The target was the LytR C-terminal domain-containing protein of an Acidimicrobiaceae bacterium.

Target sequence: MRVANATTINGLAGKVTDFLAGKGYDVVAPVNANSYLSATTIYYAPGFLYSADSLAEDLALSPASVAPYSSSVPLNLPEEDITVLAGPDLSILANG

Starting binder sequence: MTKEELEKILSPEFLAEVRRVAKEKYGVSEEKIDRATAIEVEALKAGKYNKNAVPKPLTPERLARLKDLWVRFVAAQ

Predicted structure:
Amino acid sequence: MRVANATTINGLAGKVTDFLAGKGYDVVAPVNANSYLSATTIYYAPGFLYSADSLAEDLALSPASVAPYSSSVPLNLPEEDITVLAGPDLSILANG
Amino acid sequence: MTKEELEKILSPEFLAEVRRVAKEKYGVSEEKIDRATAIEVEALKAGKYNKNAVPKPLTPERLARLKDLWVRFVAAQ
């Protein structure tokens, strides 16, 4: 999976990546998103809804944060099983 | 995810519930439900739930969330 920084908070995607790696997730190098979001969204590919639910739980996010991939994903990236668009609701992970 | 957990979410009873809710809440056609469900079932059977399927207990609450996610996946197709 990959984390993309959808905020102006420097290093947020890296902090989220480190947190998820500590939970046992296989997370690749983080990137910056193409735009800013007001809240985190977790995009998943077919077959990953179970993983996306577990991920939202570990991040203390509502199930409403999870969505299937669509053409409107604000990324120009290679296909991943899951993409986390880190919003300001995850900013506490940058303070740790 | 364990084989037992996978068999639970692929069970006829679970999938029938997803179908029922998708029709009642979102008015999704039978053809669309069948097509979207087949996509997810094929992906699950192919083992696409890889090393990022961090184990969590399959509680009644988690099953309810998975049902809701599945219904929303079907409705979005």

Every structure and outcome below came from computational prediction rather than laboratory measurement.

## Mutant 1

The binder loop mutations M1->I and Y49->L left predicted binding essentially unchanged, and the starting design remained the reference. Isoleucine lay against target Y50 as methionine had, suggesting that either hydrophobic side chain suited that ring. Binder Y49 had only grazed target G47 and F48, so little was lost when leucine made no lasting contact.

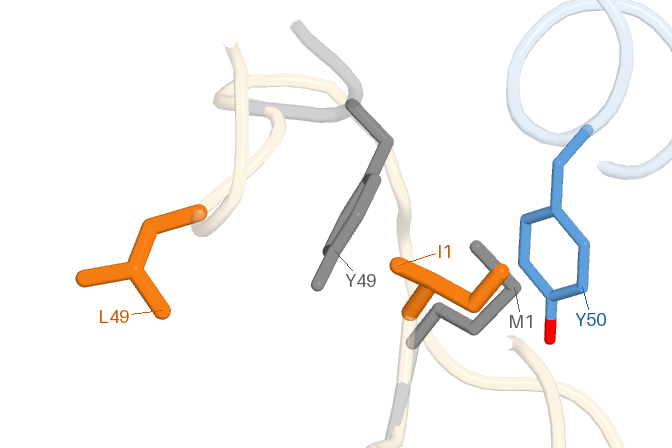
Y49->L and M1->I with target Y50, showing old side chains in gray, new ones in orange and target residues in blue. The close-ups each come from a single predicted structure, whose polar contacts are dashed; a bond that most other predictions lack is treated as absent in the text.

## Mutant 2

The calculation was indifferent to the loop mutation N52->E, which was not kept. Asparagine had touched target M1, Y25 and D26 and hydrogen-bonded to D26, S51 and D81, whereas glutamate only rested against target S54. That polar network was apparently dispensable.

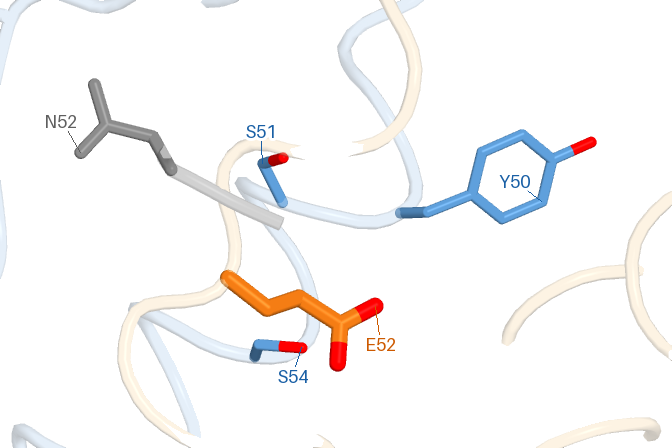
N52->E with target Y50, S51 and S54.

## Mutant 3

Combining Y49->N and N52->Q in the loop with R62->W in helix 4 was predicted to weaken binding, so the reference stood. N49 gained a hydrogen bond to target S51, and Q52 preserved the bonds of N52. Tryptophan covered target Y50, D53, S54 and E57 but lost arginine's salt bridge to D53 and hydrogen bonds to Y50 and S54. Removing a positive charge from this acidic patch was a plausible, though untested, cause.

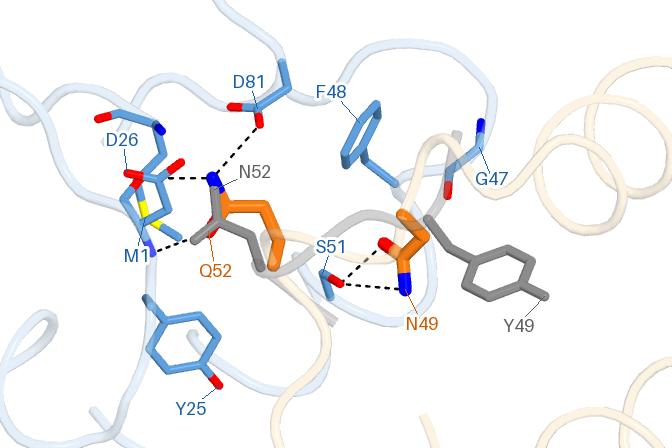
N52->Q and Y49->N with target M1, Y25, D26, F48, S51 and D81.

## Mutant 4

L44->H in helix 3 and L69->R in helix 4 were jointly disfavored by the calculation and discarded. Histidine kept leucine's contact with target G47. Arginine still touched target D53 and V66, adding a salt bridge to D53 and a hydrogen bond to the P63 backbone, while binder R72 lost its bond to target V66. A third arginine beside binder R65 and R72 may have crowded the site.

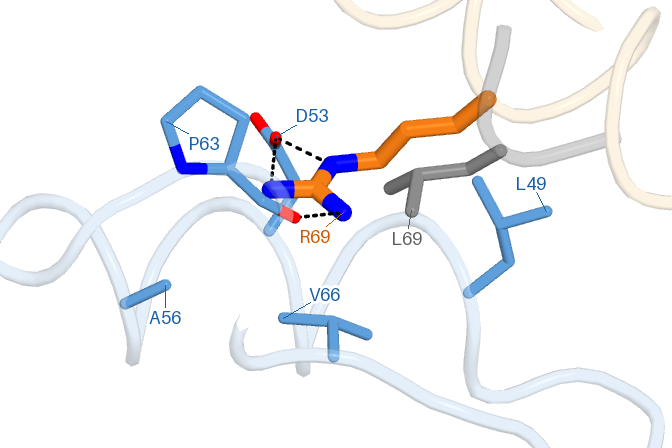
L69->R with target L49, D53, P63 and V66.

## Mutant 5

E5->N in helix 1, E40->Q in helix 3 and F73->L in helix 4 were together predicted to strengthen binding, and this mutant became the reference. N5 retained the hydrogen bond to target Y50, and Q40 retained that to the G47 backbone while also touching P46. L73 kept target P68 but lost Y44. Elsewhere, binder K51 gained a salt bridge to target E80. Removing two negative charges may have suited this acidic target.

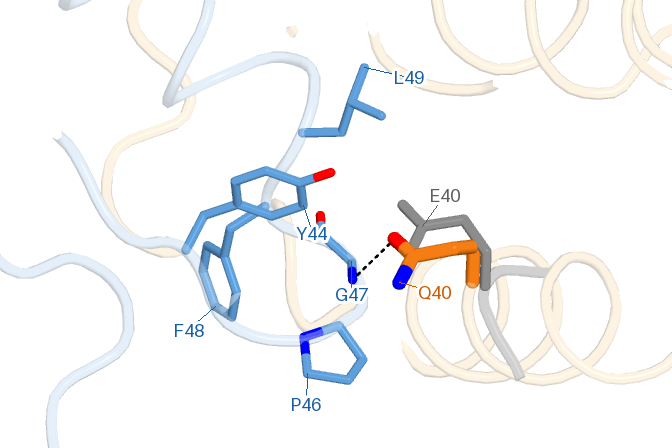
E40->Q with target Y44, P46, G47, F48 and L49.

## Mutant 6

The calculation strongly disfavored K8->E in helix 1 paired with L66->K in helix 4, and neither was kept. The binder could no longer be placed reliably on the target. K8 had made no stable contact, but L66 had nestled against target L49, Y50 and D53, so a charge in this largely hydrophobic spot was the likelier cause.

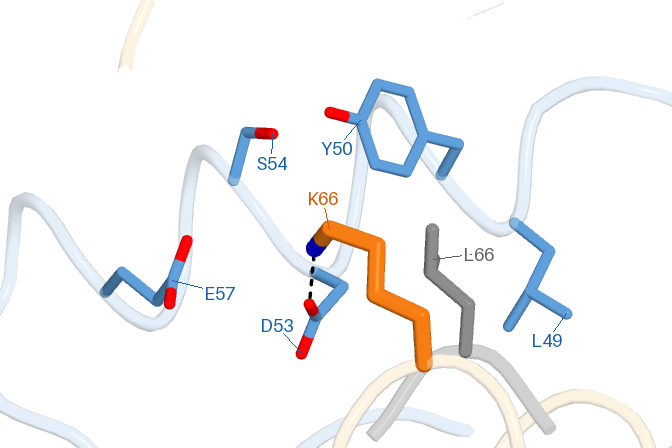
L66->K with target L49, Y50 and D53.

## Mutant 7

The reversion L73->F in helix 4 was favored by the calculation and gave a new reference. Leucine had reached only target P68, whereas the larger, flat ring spanned Y44, P46 and P68, a surface well suited to aromatic packing. The earlier gain therefore appeared to have come from E5->N, E40->Q or both.

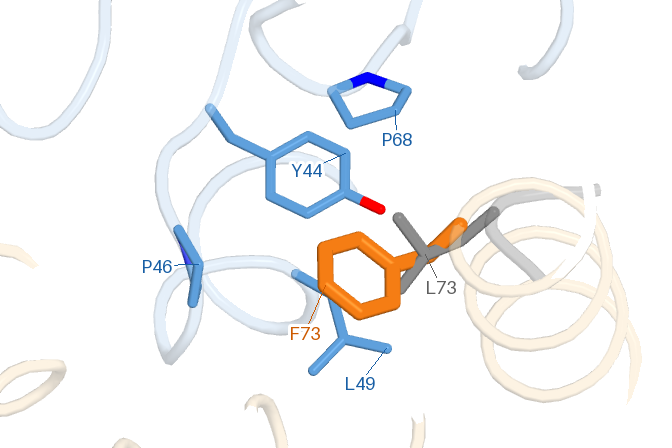
L73->F with target Y44, P46 and P68.

## Mutant 8

On its own, K67->D in helix 4 was predicted to weaken binding and was dropped. Neither side chain held a contact with the target, although binder R62 lost its hydrogen bond to target S54. Added negative charge may have mattered, but the direct contacts offered no explanation.

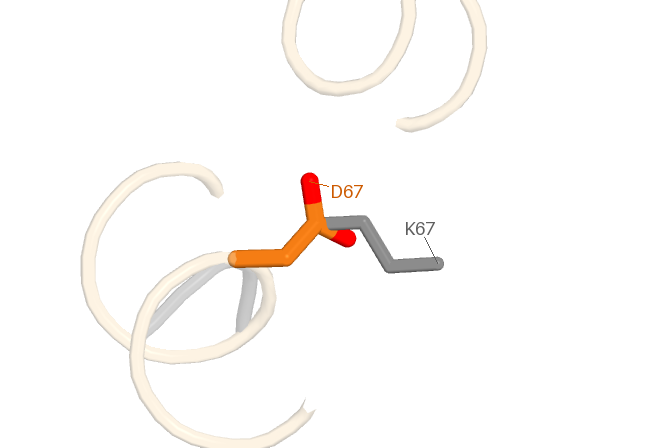
K67->D, with no target residue close enough to draw.

## Mutant 9

Weaker binding was predicted for the loop mutation K56->E, so lysine stayed. The backbone hydrogen bond to target Y50 survived, but the packing on S54 and the salt bridge to D58 disappeared. Glutamate was presumably repelled by the acidic residues that had attracted lysine.

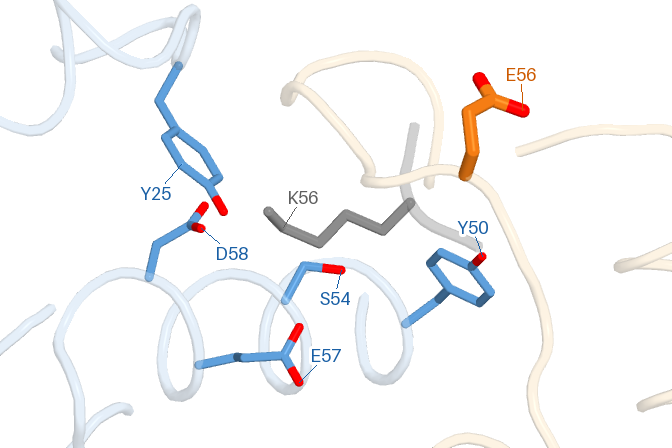
K56->E with target Y50, S54, E57 and D58.

## Mutant 10

K48->R in the loop, with L69->F and F73->L in helix 4, was disfavored and not carried forward. Arginine leaned on target F48 as lysine had. F69 exchanged target L49 for P63 and a hydrogen bond involving Y44, while L73 kept phenylalanine's partners. Binder R62 and R72 lost hydrogen bonds to target S54 and P63, respectively. Leucine at 73 had already fared worse, so the other mutations could not be blamed with confidence.

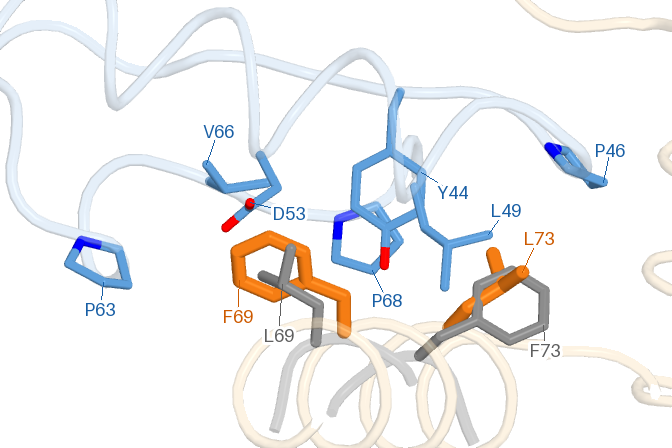
L69->F and F73->L with target Y44, P46, D53, P63, V66 and P68.

## Mutant 11

A43->S in helix 3, Y49->W in the loop and L66->P in helix 4 were predicted to weaken binding greatly, leaving the reference in place. No dependable binding arrangement emerged. A43 had touched target P46, and Y49 had been peripheral. Proline was the chief suspect, since it disrupts helices and would remove leucine's packing on target L49 and Y50.

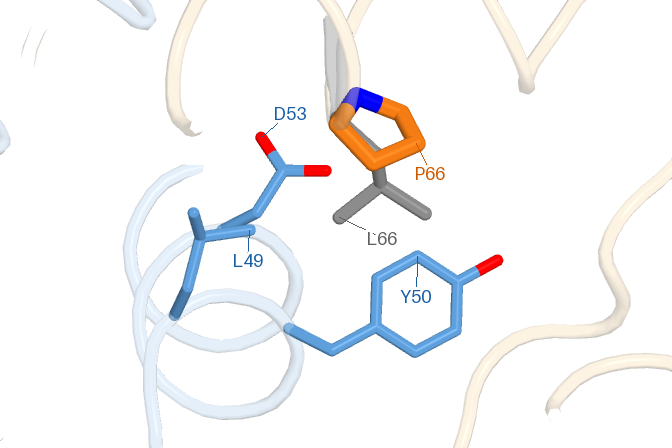
L66->P with target L49, Y50 and D53.

## Mutant 12

The calculation favored the loop mutations V28->L and N52->L, and both entered the reference. Position 28 had no persistent target contact before or after. L52 gave up asparagine's hydrogen bonds and lay against target Y25, while binder N50 took over the bonds to target D26 and S51. The gain could have reflected this rearrangement or an effect of L28 within the binder.

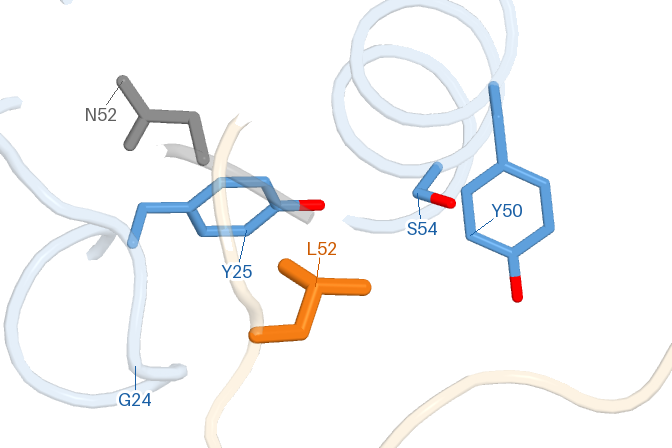
N52->L with target G24, Y25, Y50 and S54.

## Mutant 13

Much weaker binding was predicted for Q40->S in helix 3 with K51->N in the loop, and the pair was set aside. Glutamine had bonded to the target G47 backbone and touched L49, but serine, probably too short, only brushed G47. N51 lost lysine's faint contacts with target G24, Y25 and D26. Binder N50 and R62 also lost hydrogen bonds, which a new backbone bond from binder A53 to target G24 evidently did not offset.

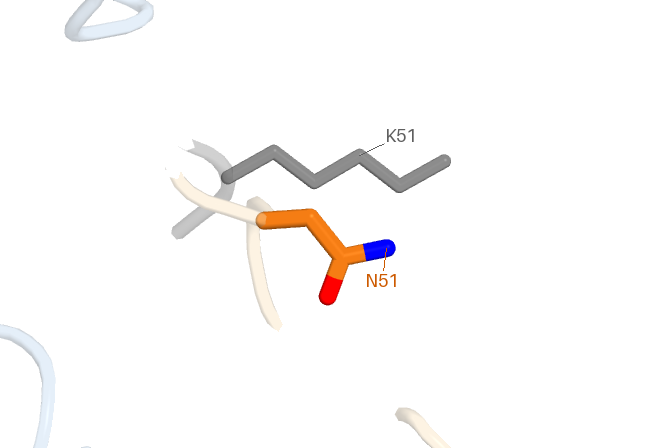
K51->N, with no target residue close enough to draw.

## Mutant 14

The helix 3 mutations Q40->W and A43->T were heavily disfavored and not retained. Tryptophan still touched target L49 but made no hydrogen bond to G47. Threonine reached target G47 as well as P46, while binder L44 lost target G47 and binder L66 lost target L49. The added bulk may have displaced these neighbors, and a large predicted loss again accompanied the missing bond from position 40.

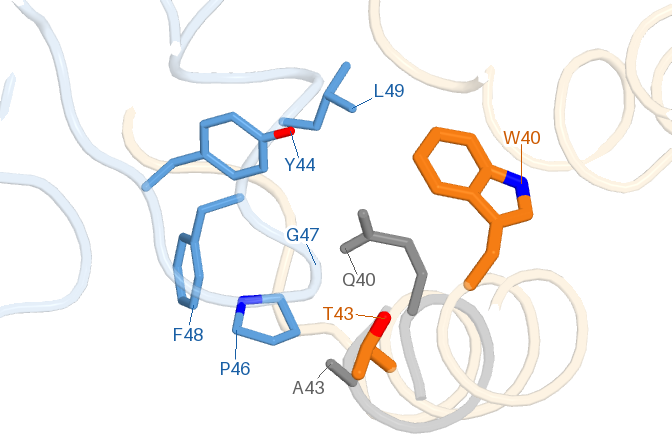
Q40->W and A43->T with target P46, G47 and L49.

## Mutant 15

In helix 4, W70->Y with R72->F was predicted to weaken binding sharply, so the reference held. Position 70 only skimmed target L49 in either form. F72 packed against target A67 and P68 but could not replace arginine's hydrogen bonds to the P63 and V66 backbone, a likely cost. Binder N5 and N50 also lost their bonds to the target.

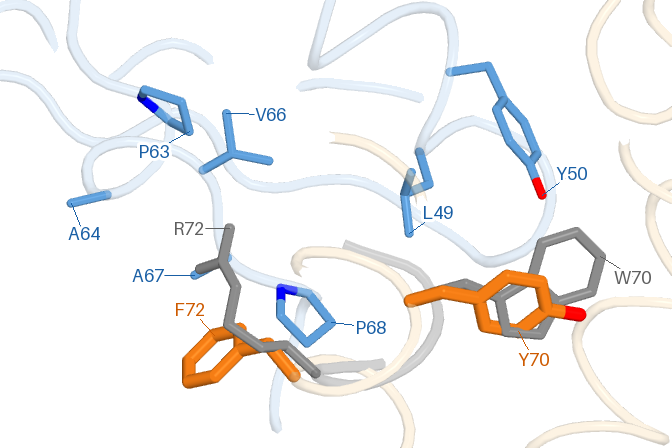
R72->F and W70->Y with target L49, P63, V66, A67 and P68.

## Mutant 16

The calculation disfavored L44->W in helix 3 combined with W70->L in helix 4, and neither was adopted. W44 added a hydrogen bond to the target G47 backbone, and L70 sat more firmly on target L49. However, binder N50 lost target D26 and binder R62 lost its bond to target S54. The local gains did not explain the outcome, and W70 may have supported the binder's own fold.

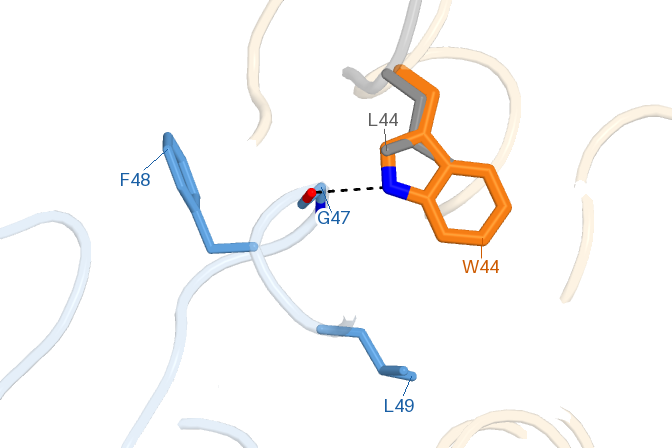
L44->W with target G47, F48 and L49.

## Mutant 17

The loop mutation L52->Q made no appreciable difference to predicted binding, and leucine was retained. Glutamine traded the contact with target Y25 for packing on M1, D26, F48 and D81 and hydrogen bonds to D26, S51 and D81, while binder N50 surrendered its bonds. The two loop arrangements appeared interchangeable, so the gain in mutant 12 probably did not require leucine at 52.

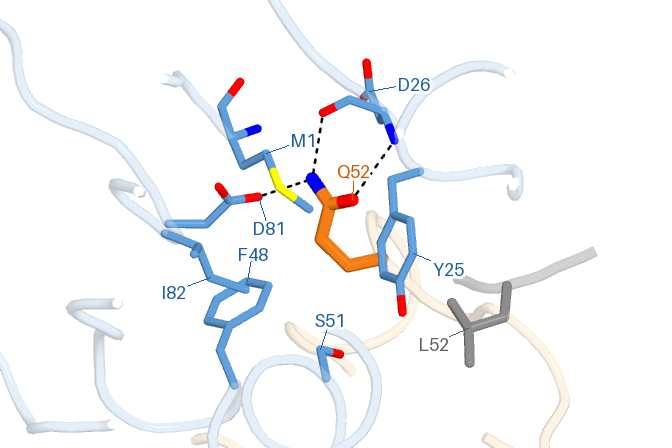
L52->Q with target M1, Y25, D26, F48, S51 and D81.

## The resulting design

Mutant 12 was the best overall. It differed from the start by E5->N, V28->L, E40->Q and N52->L, and was predicted to bind far more strongly, with a confidently modelled interface.

Final binder sequence: MTKENLEKILSPEFLAEVRRVAKEKYGLSEEKIDRATAIQVEALKAGKYNKLAVPKPLTPERLARLKDLWVRFVAAQ

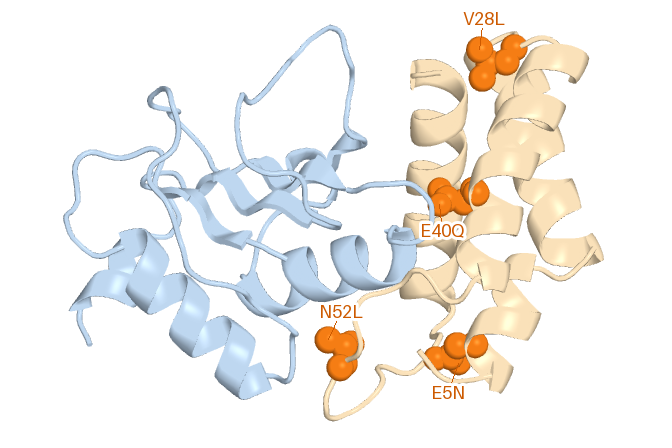
The final complex, with the target in pale blue, the binder in pale orange and side chains differing from the start as orange spheres.

The predictions favored a hydrophobic center, with binder L66 on target L49 and Y50, L69 on target V66, and aromatic F73 across target Y44, P46 and P68. Around it, they favored positive side chains at binder 56, 62 and 65 facing target D53, E57 and D58, and R72 bonding to the target backbone at P63 and V66. Neutral amides suited binder 5 and 40, which bonded to target Y50 and G47, with small A43 beside target P46. Position 52 was tolerant, as were 1 and 49 in the leucine and isoleucine pairing tested.

Single mutations supported keeping F73 and avoiding acidic residues at 56 and 67. Less certainly, because mutations came in groups, the calculation disfavored charge or proline at 66, very short or bulky residues at 40, arginine or phenylalanine at 69, and aromatic replacements for R62 or R72.